# Mutating a nanobody against a Penicillium RNase III domain-containing protein

Target, an RNase III domain-containing protein from Penicillium (possibly a single domain of it): MSTYLSAESIRAIESILNYEFHDKSLLDKAFEAPGATEARGGHQRQALIGDAALKLVLTELGYEGNASTGEITISRDSRVSNENLKRLGESLGLNAYFRLNPSSQGVVPRSMMATTMEAIIGAVYLDSGKDMATTRALVNRLGI

Starting nanobody, numbered sequentially along the chain: EVQLVESGGGLVQAGGSLRLSCVASGIIFNDGFTAWYRQPPGNERDWVATILGDILLYADSVKGRFTVSRDNAKNTLYLQMNSLEPEDTATYYCWDQANIIWGQGTLVTVSS

Predicted starting complex, target first:
């Protein structure tokens, strides 16, 4: 059955992220494409949270570095782009853990990796008790 | 000035081996996130292998054939490529996360 990541896979992912989940189901959900199970949306809701948290982290970094609002916006937009998140997530081997829609016949949606990266960030944010220091450490670990 | 310089590419027959090197200057490779990518002719740049601290990660297409390593004394990242296939033909690039920098690339051509 492909409903849940194995314990071995969870340990591998946690090592990559340098973060140990209290609630492993949050990590498991992060790799679930829309339509992969009968549950609607897969990783999308966690990704929405992760997108907000990621943007806050990057905005804070720019603010702390005394960058102008224009500089912050440009840098942040580049770093959160689907292209950048996809490249980074692939180079961390995270594509190996996708749970795809069976009807896709193994075809990975164009946005799958970027959304997964955001969903992972959302998962850590939630699991850590909404701790931004932990979230920032993860963003740095992911190379963003 | 921070630079990554790849070398070791060339022409090799299918089944052969090559070792690529990536020498860093202006930075020191450490427990950070470094990687090899490749760009086949007319295609996008694809991930090949990563060193992240003690973790070694490989794309499925190269697992068992390629090995990534780092020599701290020489400040050099290596990619050992064995059992080469024509599909491995590409320009190979080294990448460093800490400095967000690419090398210039080294061409590997695998003939059948």
């Amino acid at each position: 059955m492909s409903t849940y990541l194995s314990a071995e896979s969870i340990r591998a992912i946690e090592s990559i992220l340098n973060y140990e989940f209290h609630d492993k189901s949050l990590l498991d959900k992060a790799f679930e494409a829309p339509g992969a199970t009968e549950a609607r949306g897969g990783h999308q809701r966690q990704a929405l949270i992760g997108d907000a948290a990621l943007k806050l982290v990057l905005t804070e970094l720019g603010y702390e570095g005394n960058a102008s609002t224009g500089e912050i916006t440009i840098s942040r937009d580049s770093r959160v782009s689907n292209e950048n998140l996809k490249r980074l997530g692939e180079s961390l081997g995270l594509n190996a853990y996708f749970r795809l829609n069976p009807s896709s016949q193994g075809v990975v949606p164009r946005s799958m990796m970027a959304t997964t990266m955001e969903a992972i960030i959302g998962a850590v944010y939630l699991d850590s008790g909404k701790d931004m220091a932990t979230t920032r450490a993860l963003v740095n670990r992911l190379g963003i | 000035e921070v630079q990554l310089v790849e070398s070791g590419g060339g022409l090799v027959q299918a089944g052969g081996s090559l070792r690529l090197s990536c020498v860093a200057s202006g930075i020191i490779f450490n427990d950070g996130f470094t990687a090899w990518y490749r760009q086949p002719p007319g295609n996008e740049r694809d991930w090949v292998a990563t060193i992240l601290g003690d973790i070694l990660l490989y794309a499925d297409s190269v697992k068992g054939r390629f090995t990534v390593s780092r020599d701290n004394a020489k400040n050099t990242l290596y990619l050992q490529m064995n059992s080469l296939e024509p599909e491995d033909t590409a320009t190979y690039y080294c990448w460093d996360q800490a400095n967000i920098i690419w090398g210039q690339g080294t061409l590997v051509t695998v003939s059948s």

All structures and binding outcomes here come from computation, and none has been measured.

## L52Q

Problem: What happens when the binder's CDR2 residue L52 becomes glutamine?

Solution: Predicted affinity decreases sharply. L52 rests against target R141, whereas the variant has no reliable modelled pose. Arginine has a hydrocarbon stem beneath its charged tip, which may suit leucine better than a polar amide. The starting design remains the baseline.

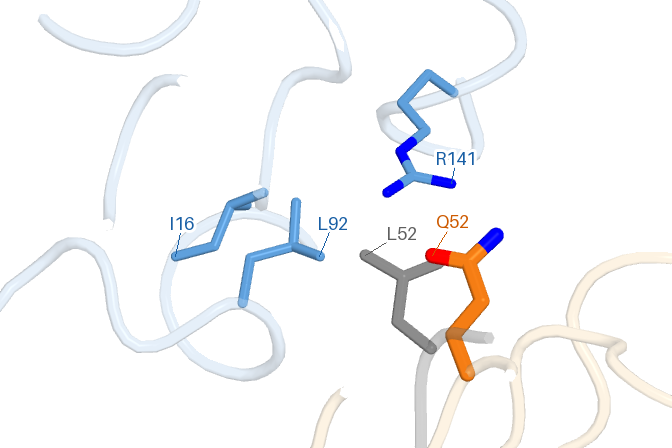
L52Q laid onto the baseline pose, with the old side chain gray, the new one orange and target I16, L92 and R141 blue. Throughout, dashed lines are the polar contacts of just the one model drawn; the text goes by what most predictions agree on, which may be fewer bonds.

## W95D

Problem: How does the binder fare with aspartate replacing W95 in CDR3?

Solution: It is predicted to bind worse. W95 lies against target R87. D95 forms a salt bridge with that arginine instead, and binder W102 loses its own contact with it. The charge pair apparently cannot repay the lost aromatic packing, and the baseline keeps W95.

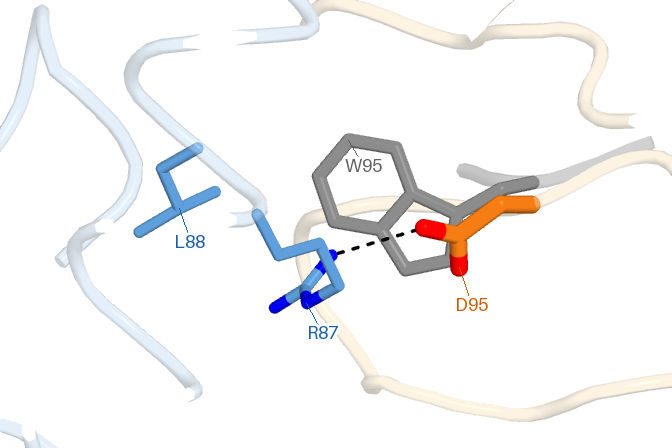
W95D beside target R87 and L88.

## T50R

Problem: What is the effect of arginine in place of the binder's framework residue T50?

Solution: The calculation strongly disfavors it. T50 hydrogen-bonds to the backbone of target S91, while the variant cannot be placed with confidence. A short side chain that reaches the target's backbone suggests close quarters, probably too close for arginine. T50 stays.

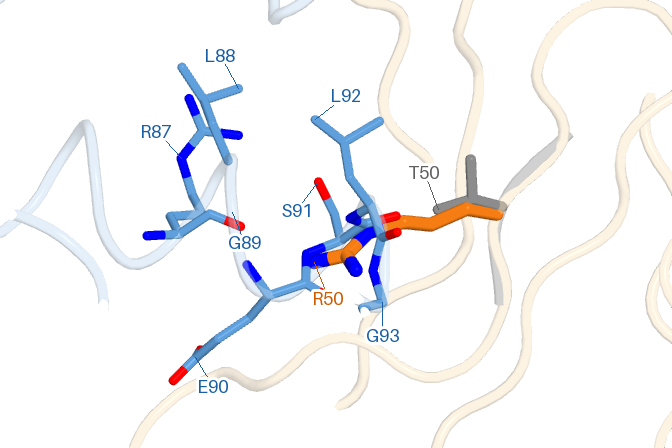
T50R superimposed on the baseline pose, along target residues R87 to G93.

## W95Q

Problem: What if CDR3 residue W95 becomes glutamine, which is polar but uncharged?

Solution: The predicted effect is strongly negative, and the mutation is dropped. No dependable pose emerges to show what replaces the contact with target R87. Both smaller polar replacements fall short, which suggests that tryptophan's broad ring matters here.

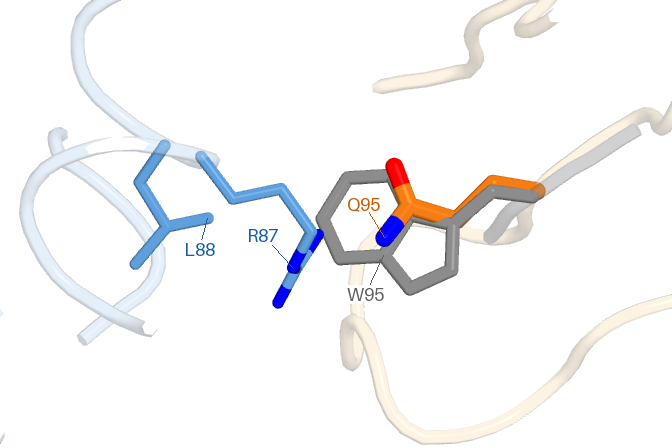
W95Q laid onto the baseline pose, near target R87 and L88.

## I100Q

Problem: How does exchanging the binder's I100, in CDR3, for glutamine affect the prediction?

Solution: Predicted affinity increases, and I100Q enters the baseline. I100 has no consistent partner, whereas Q100 hydrogen-bonds to the backbone of target G143. The gain may come from that bond or from removing an unused hydrophobic side chain.

Other contacts shift too. Binder F33 trades target S91 for G143, binder Y37 bonds to the side chain of target R87 instead of its backbone, and binder W47 loses its bond to the target's S91 backbone.

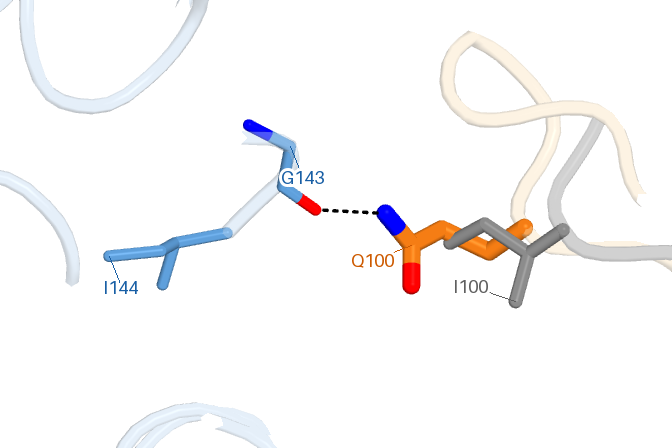
I100Q with target G143 and I144.

## L57I

Problem: What follows when the binder's CDR2 residue L57 becomes its isomer, isoleucine?

Solution: Predicted affinity is essentially unchanged. Either residue sits against target L92, so this hydrophobic contact seems to tolerate different branching. The baseline keeps L57.

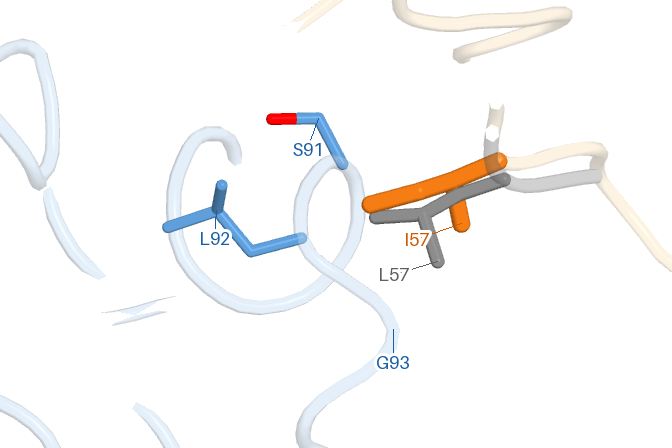
L57I beside target S91, L92 and G93.

## L57F

Problem: How does phenylalanine compare with leucine at binder position 57?

Solution: This variant is predicted to bind much worse and is set aside. L57 touches target L92, but F57 yields no trustworthy pose. Hydrophobicity alone seems insufficient, perhaps because a rigid ring is too bulky for the space.

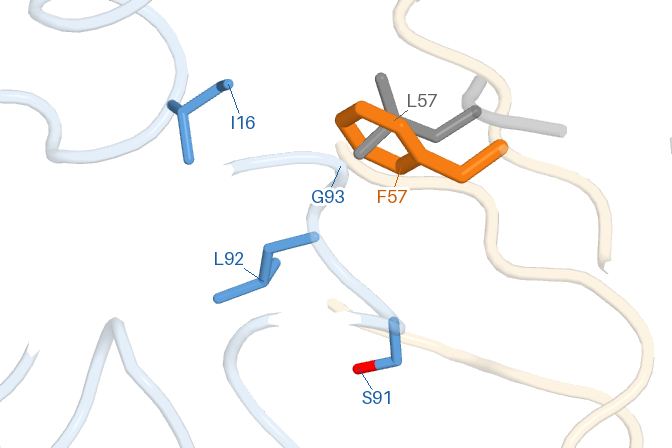
L57F among target I16, S91, L92 and G93.

## T50A and Q97Y

Problem: What results from combining alanine at framework position 50 with tyrosine at CDR3 position 97?

Solution: The pair is strongly disfavored by the calculation, so the baseline stands. Binder T50 bonds to the backbone of target S91, and binder Q97 lies against target G143. Alanine lacks the bonding hydroxyl and tyrosine adds bulk, but the variant has no reliable pose, and neither mutation can be singled out.

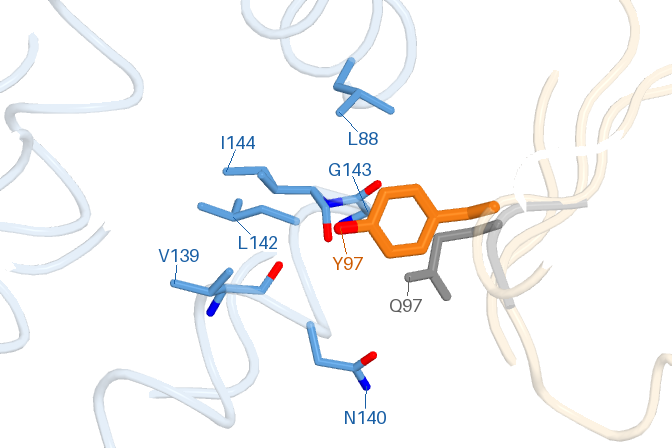
Q97Y overlaid on the baseline pose, near target L88, N140, L142 and G143.

## L52P

Problem: What does proline do in place of the binder's L52?

Solution: Predicted affinity decreases steeply, and L52 stays. In this baseline the leucine touches target I16 and R141, while the variant's placement is uncertain. Proline has less reach and restricts the backbone, so it may both lose packing and distort CDR2.

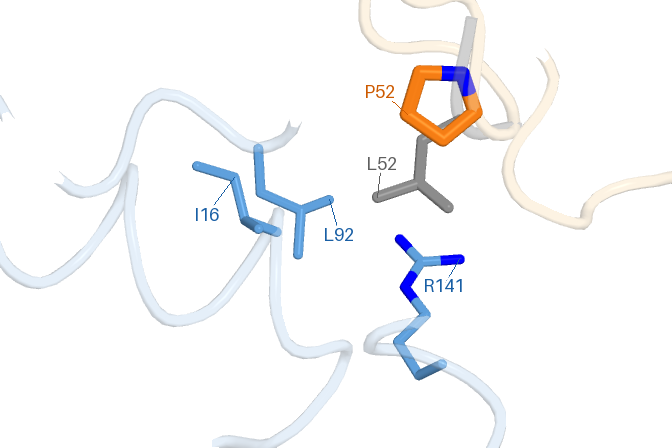
L52P laid onto the baseline pose, with target I16, L92 and R141.

## L57Y

Problem: How does the binder respond to tyrosine at CDR2 position 57?

Solution: The predicted effect is large and negative, so L57 is retained. With no credible pose, the fate of its contact with target L92 is unknown. Tyrosine behaves like phenylalanine while isoleucine is tolerated, pointing to a limit on size or shape.

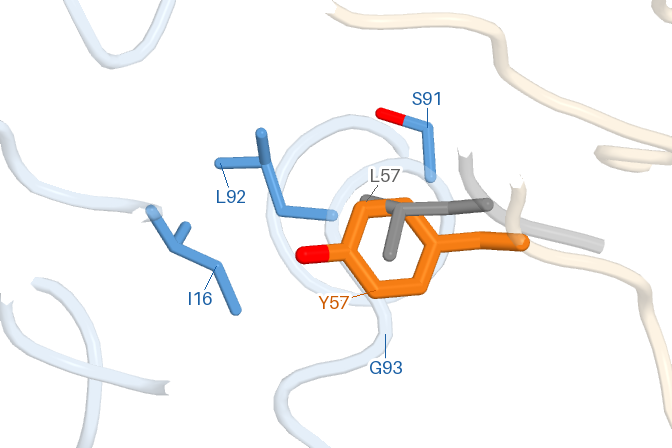
L57Y near target I16, S91, L92 and G93.

## A98R

Problem: What happens when the binder's small CDR3 residue A98 becomes arginine?

Solution: The calculation favors A98R, which joins I100Q in the baseline. A98 makes no lasting contact. R98 hydrogen-bonds to the side chain and backbone of target N140, and its own backbone bonds to target R79. Arginine's length and hydrogen-bond donors probably let it use polar groups beyond alanine's reach.

Elsewhere, binder F33 regains target S91, and binder W47 recovers its bond to that residue's backbone and touches target G93. Binder F33 and L52 lose target G143 and I16 respectively, and binder Y37 loses its bond to target R87.

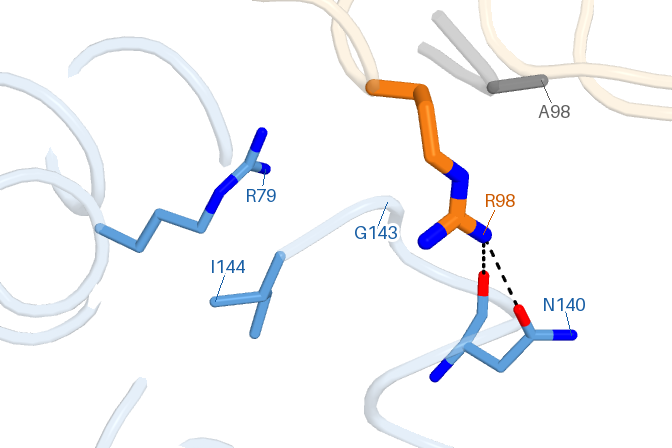
A98R with target R79, N140, G143 and I144.

## F33L and L57I

Problem: What is the outcome of leucine at CDR1 position 33 together with isoleucine at CDR2 position 57?

Solution: The variant is predicted to bind better, and both mutations are carried forward. Binder F33 touches target L88, S91, L92 and L142, of which L33 keeps only L92. Binder position 57 meets target I16 and L92 before and after. These contacts do not explain the gain. L57I alone is neutral on an earlier baseline, which hints at a role for F33L, but that mutation is not tested alone.

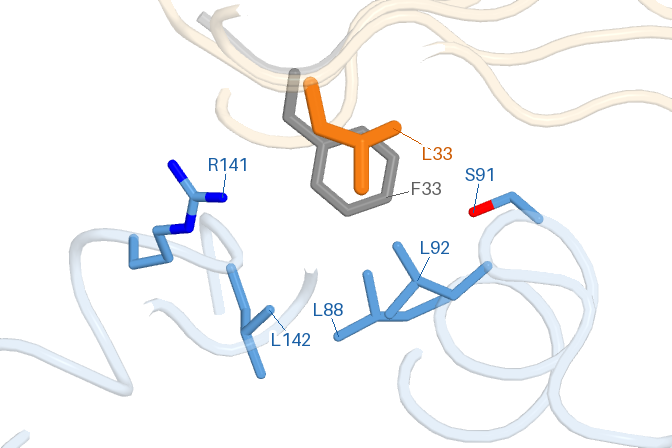
F33L among target L88, S91, L92, R141 and L142.

## L52Q on the updated baseline

Problem: With L33, I57, R98 and Q100 now in the binder, how does glutamine fare at position 52?

Solution: Predicted affinity again decreases greatly. L52 still leans on target R141, and the variant again lacks a convincing pose. The preference for leucine survives the other mutations, and the baseline is unchanged.

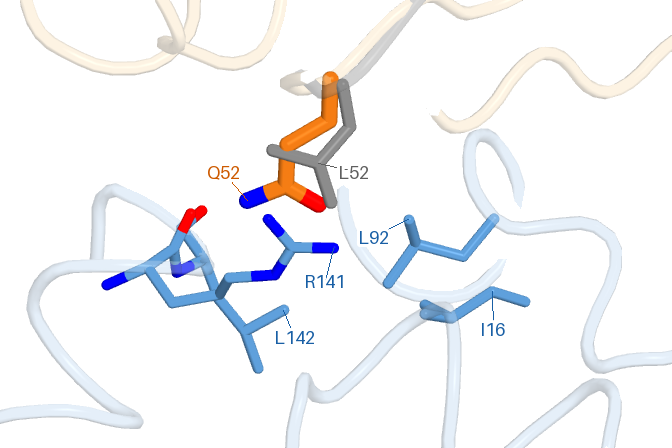
L52Q superimposed on the baseline pose, near target I16, L92, R141 and L142.

## L52D

Problem: What if the binder's L52 becomes negatively charged aspartate?

Solution: The calculation heavily disfavors this variant, and it is dropped. Aspartate could in principle pair with target R141, the leucine's packing partner, but no reliable pose supports that. Together with glutamine and proline, it suggests a need for leucine's nonpolar shape.

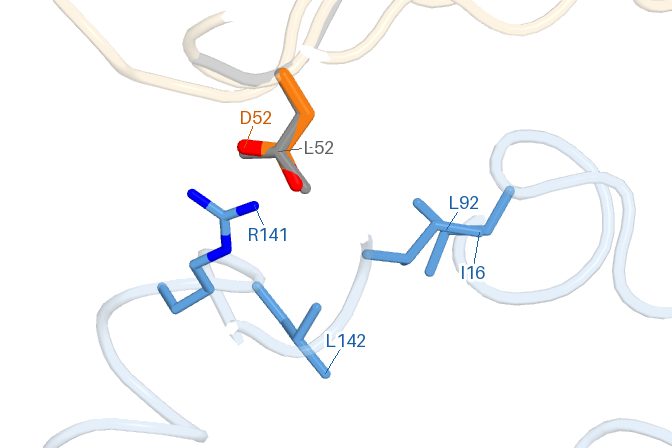
L52D laid onto the baseline pose, beside target I16, L92, R141 and L142.

## Q100G

Problem: What comes of removing the side chain of CDR3 residue Q100 by mutation to glycine?

Solution: The predicted effect is about neutral, and the baseline keeps Q100. The glutamine now hydrogen-bonds to target N84, whereas G100 has no stable contact, and the backbone of binder R98 loses its bond to target R79. These bonds appear dispensable, so the earlier gain from I100Q may owe more to removing isoleucine.

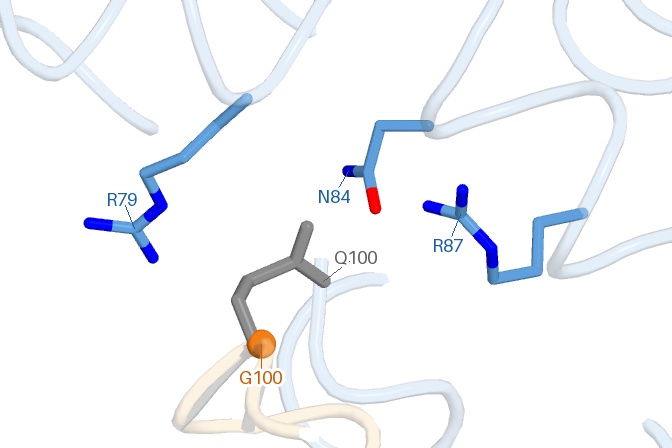
Q100G with target R79, N84 and R87.

## T50D and R98Y

Problem: How do aspartate at framework position 50 and tyrosine at CDR3 position 98 act together?

Solution: This variant is predicted to bind far worse, and neither mutation is kept. In the baseline, binder T50 bonds to the backbone of target S91, and binder R98 to target R79 and N140. The variant has no dependable pose. Burying a charge or losing arginine's hydrogen bonds could each be costly, but their effects cannot be separated.

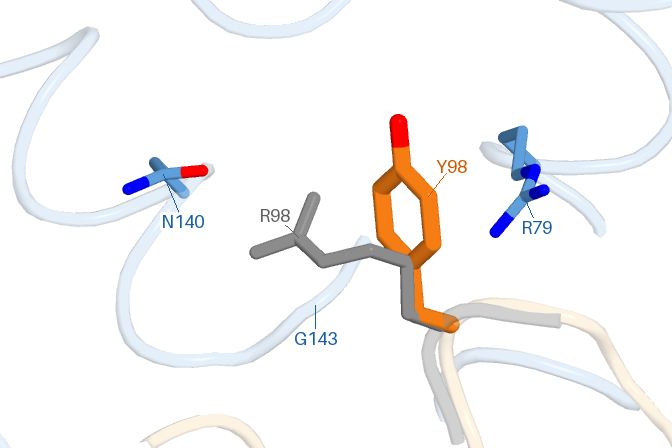
R98Y overlaid on the baseline pose, with target R79, N140 and G143.

## L52D and Q97V

Problem: What happens when aspartate at CDR2 position 52 is paired with valine at CDR3 position 97?

Solution: Predicted affinity decreases sharply, and the baseline stands. Binder L52 touches target R141, while binder Q97 lies against target L88 and G143 and bonds to target N84 and the G143 backbone. The variant adopts a different pose. Its D52 hydrogen-bonds to target S75 and forms a salt bridge with target R79, while its V97 touches target E64 and bonds through its backbone to target R136.

These new contacts apparently do not make up for the original arrangement. L52D is strongly disfavored alone, so the contribution of Q97V is unclear.

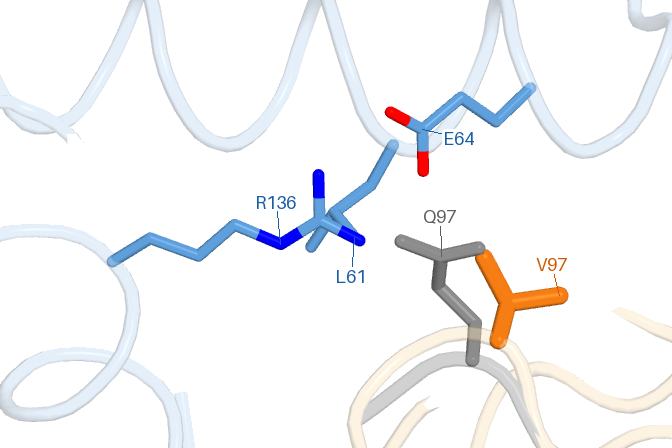
Q97V with the earlier binder laid onto the new pose, near target L61, E64 and R136.

## The final design: F33L, L57I, A98R and I100Q

The best design carries these four mutations and is predicted to bind far better than the starting nanobody, with a confidently modelled interface.

Final sequence: EVQLVESGGGLVQAGGSLRLSCVASGIIFNDGLTAWYRQPPGNERDWVATILGDILIYADSVKGRFTVSRDNAKNTLYLQMNSLEPEDTATYYCWDQRNQIWGQGTLVTVSS

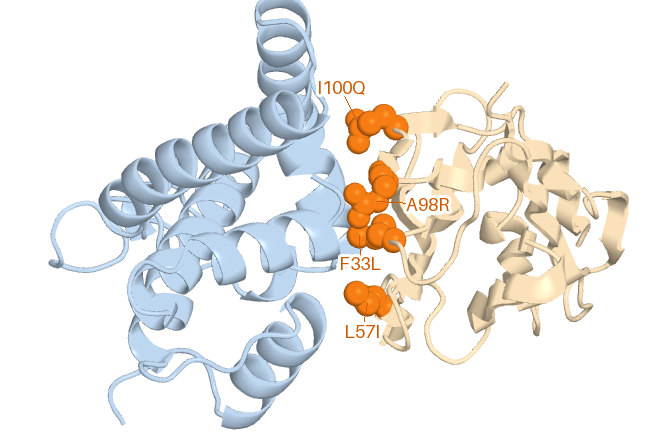
The whole final complex, with the target pale blue, the binder pale orange and the side chains that differ from the start as orange spheres.

## What this target wants from a binder

The predictions favor aliphatic side chains of moderate size around target I16, L92 and R141: leucine at binder position 52, leucine or isoleucine at 57, and leucine at 33, at least alongside I57. They favor aromatic packing around target R87, supplied by binder W95 with Y37 and W102. Binder T50 and W47 bond to the backbone of target S91, and binder I55 touches target S15.

In CDR3, the predictions favor arginine at 98, reaching target N140. Binder Q97 engages target N84, L88 and G143, though its importance is not isolated. Position 100 does better with glutamine than isoleucine and also accepts glycine.

The calculations argue against polar residues or proline at binder position 52, aromatic rings at 57, smaller polar residues at 95 and arginine at 50. They also disfavor trading a packing residue for aspartate merely because a target arginine is nearby.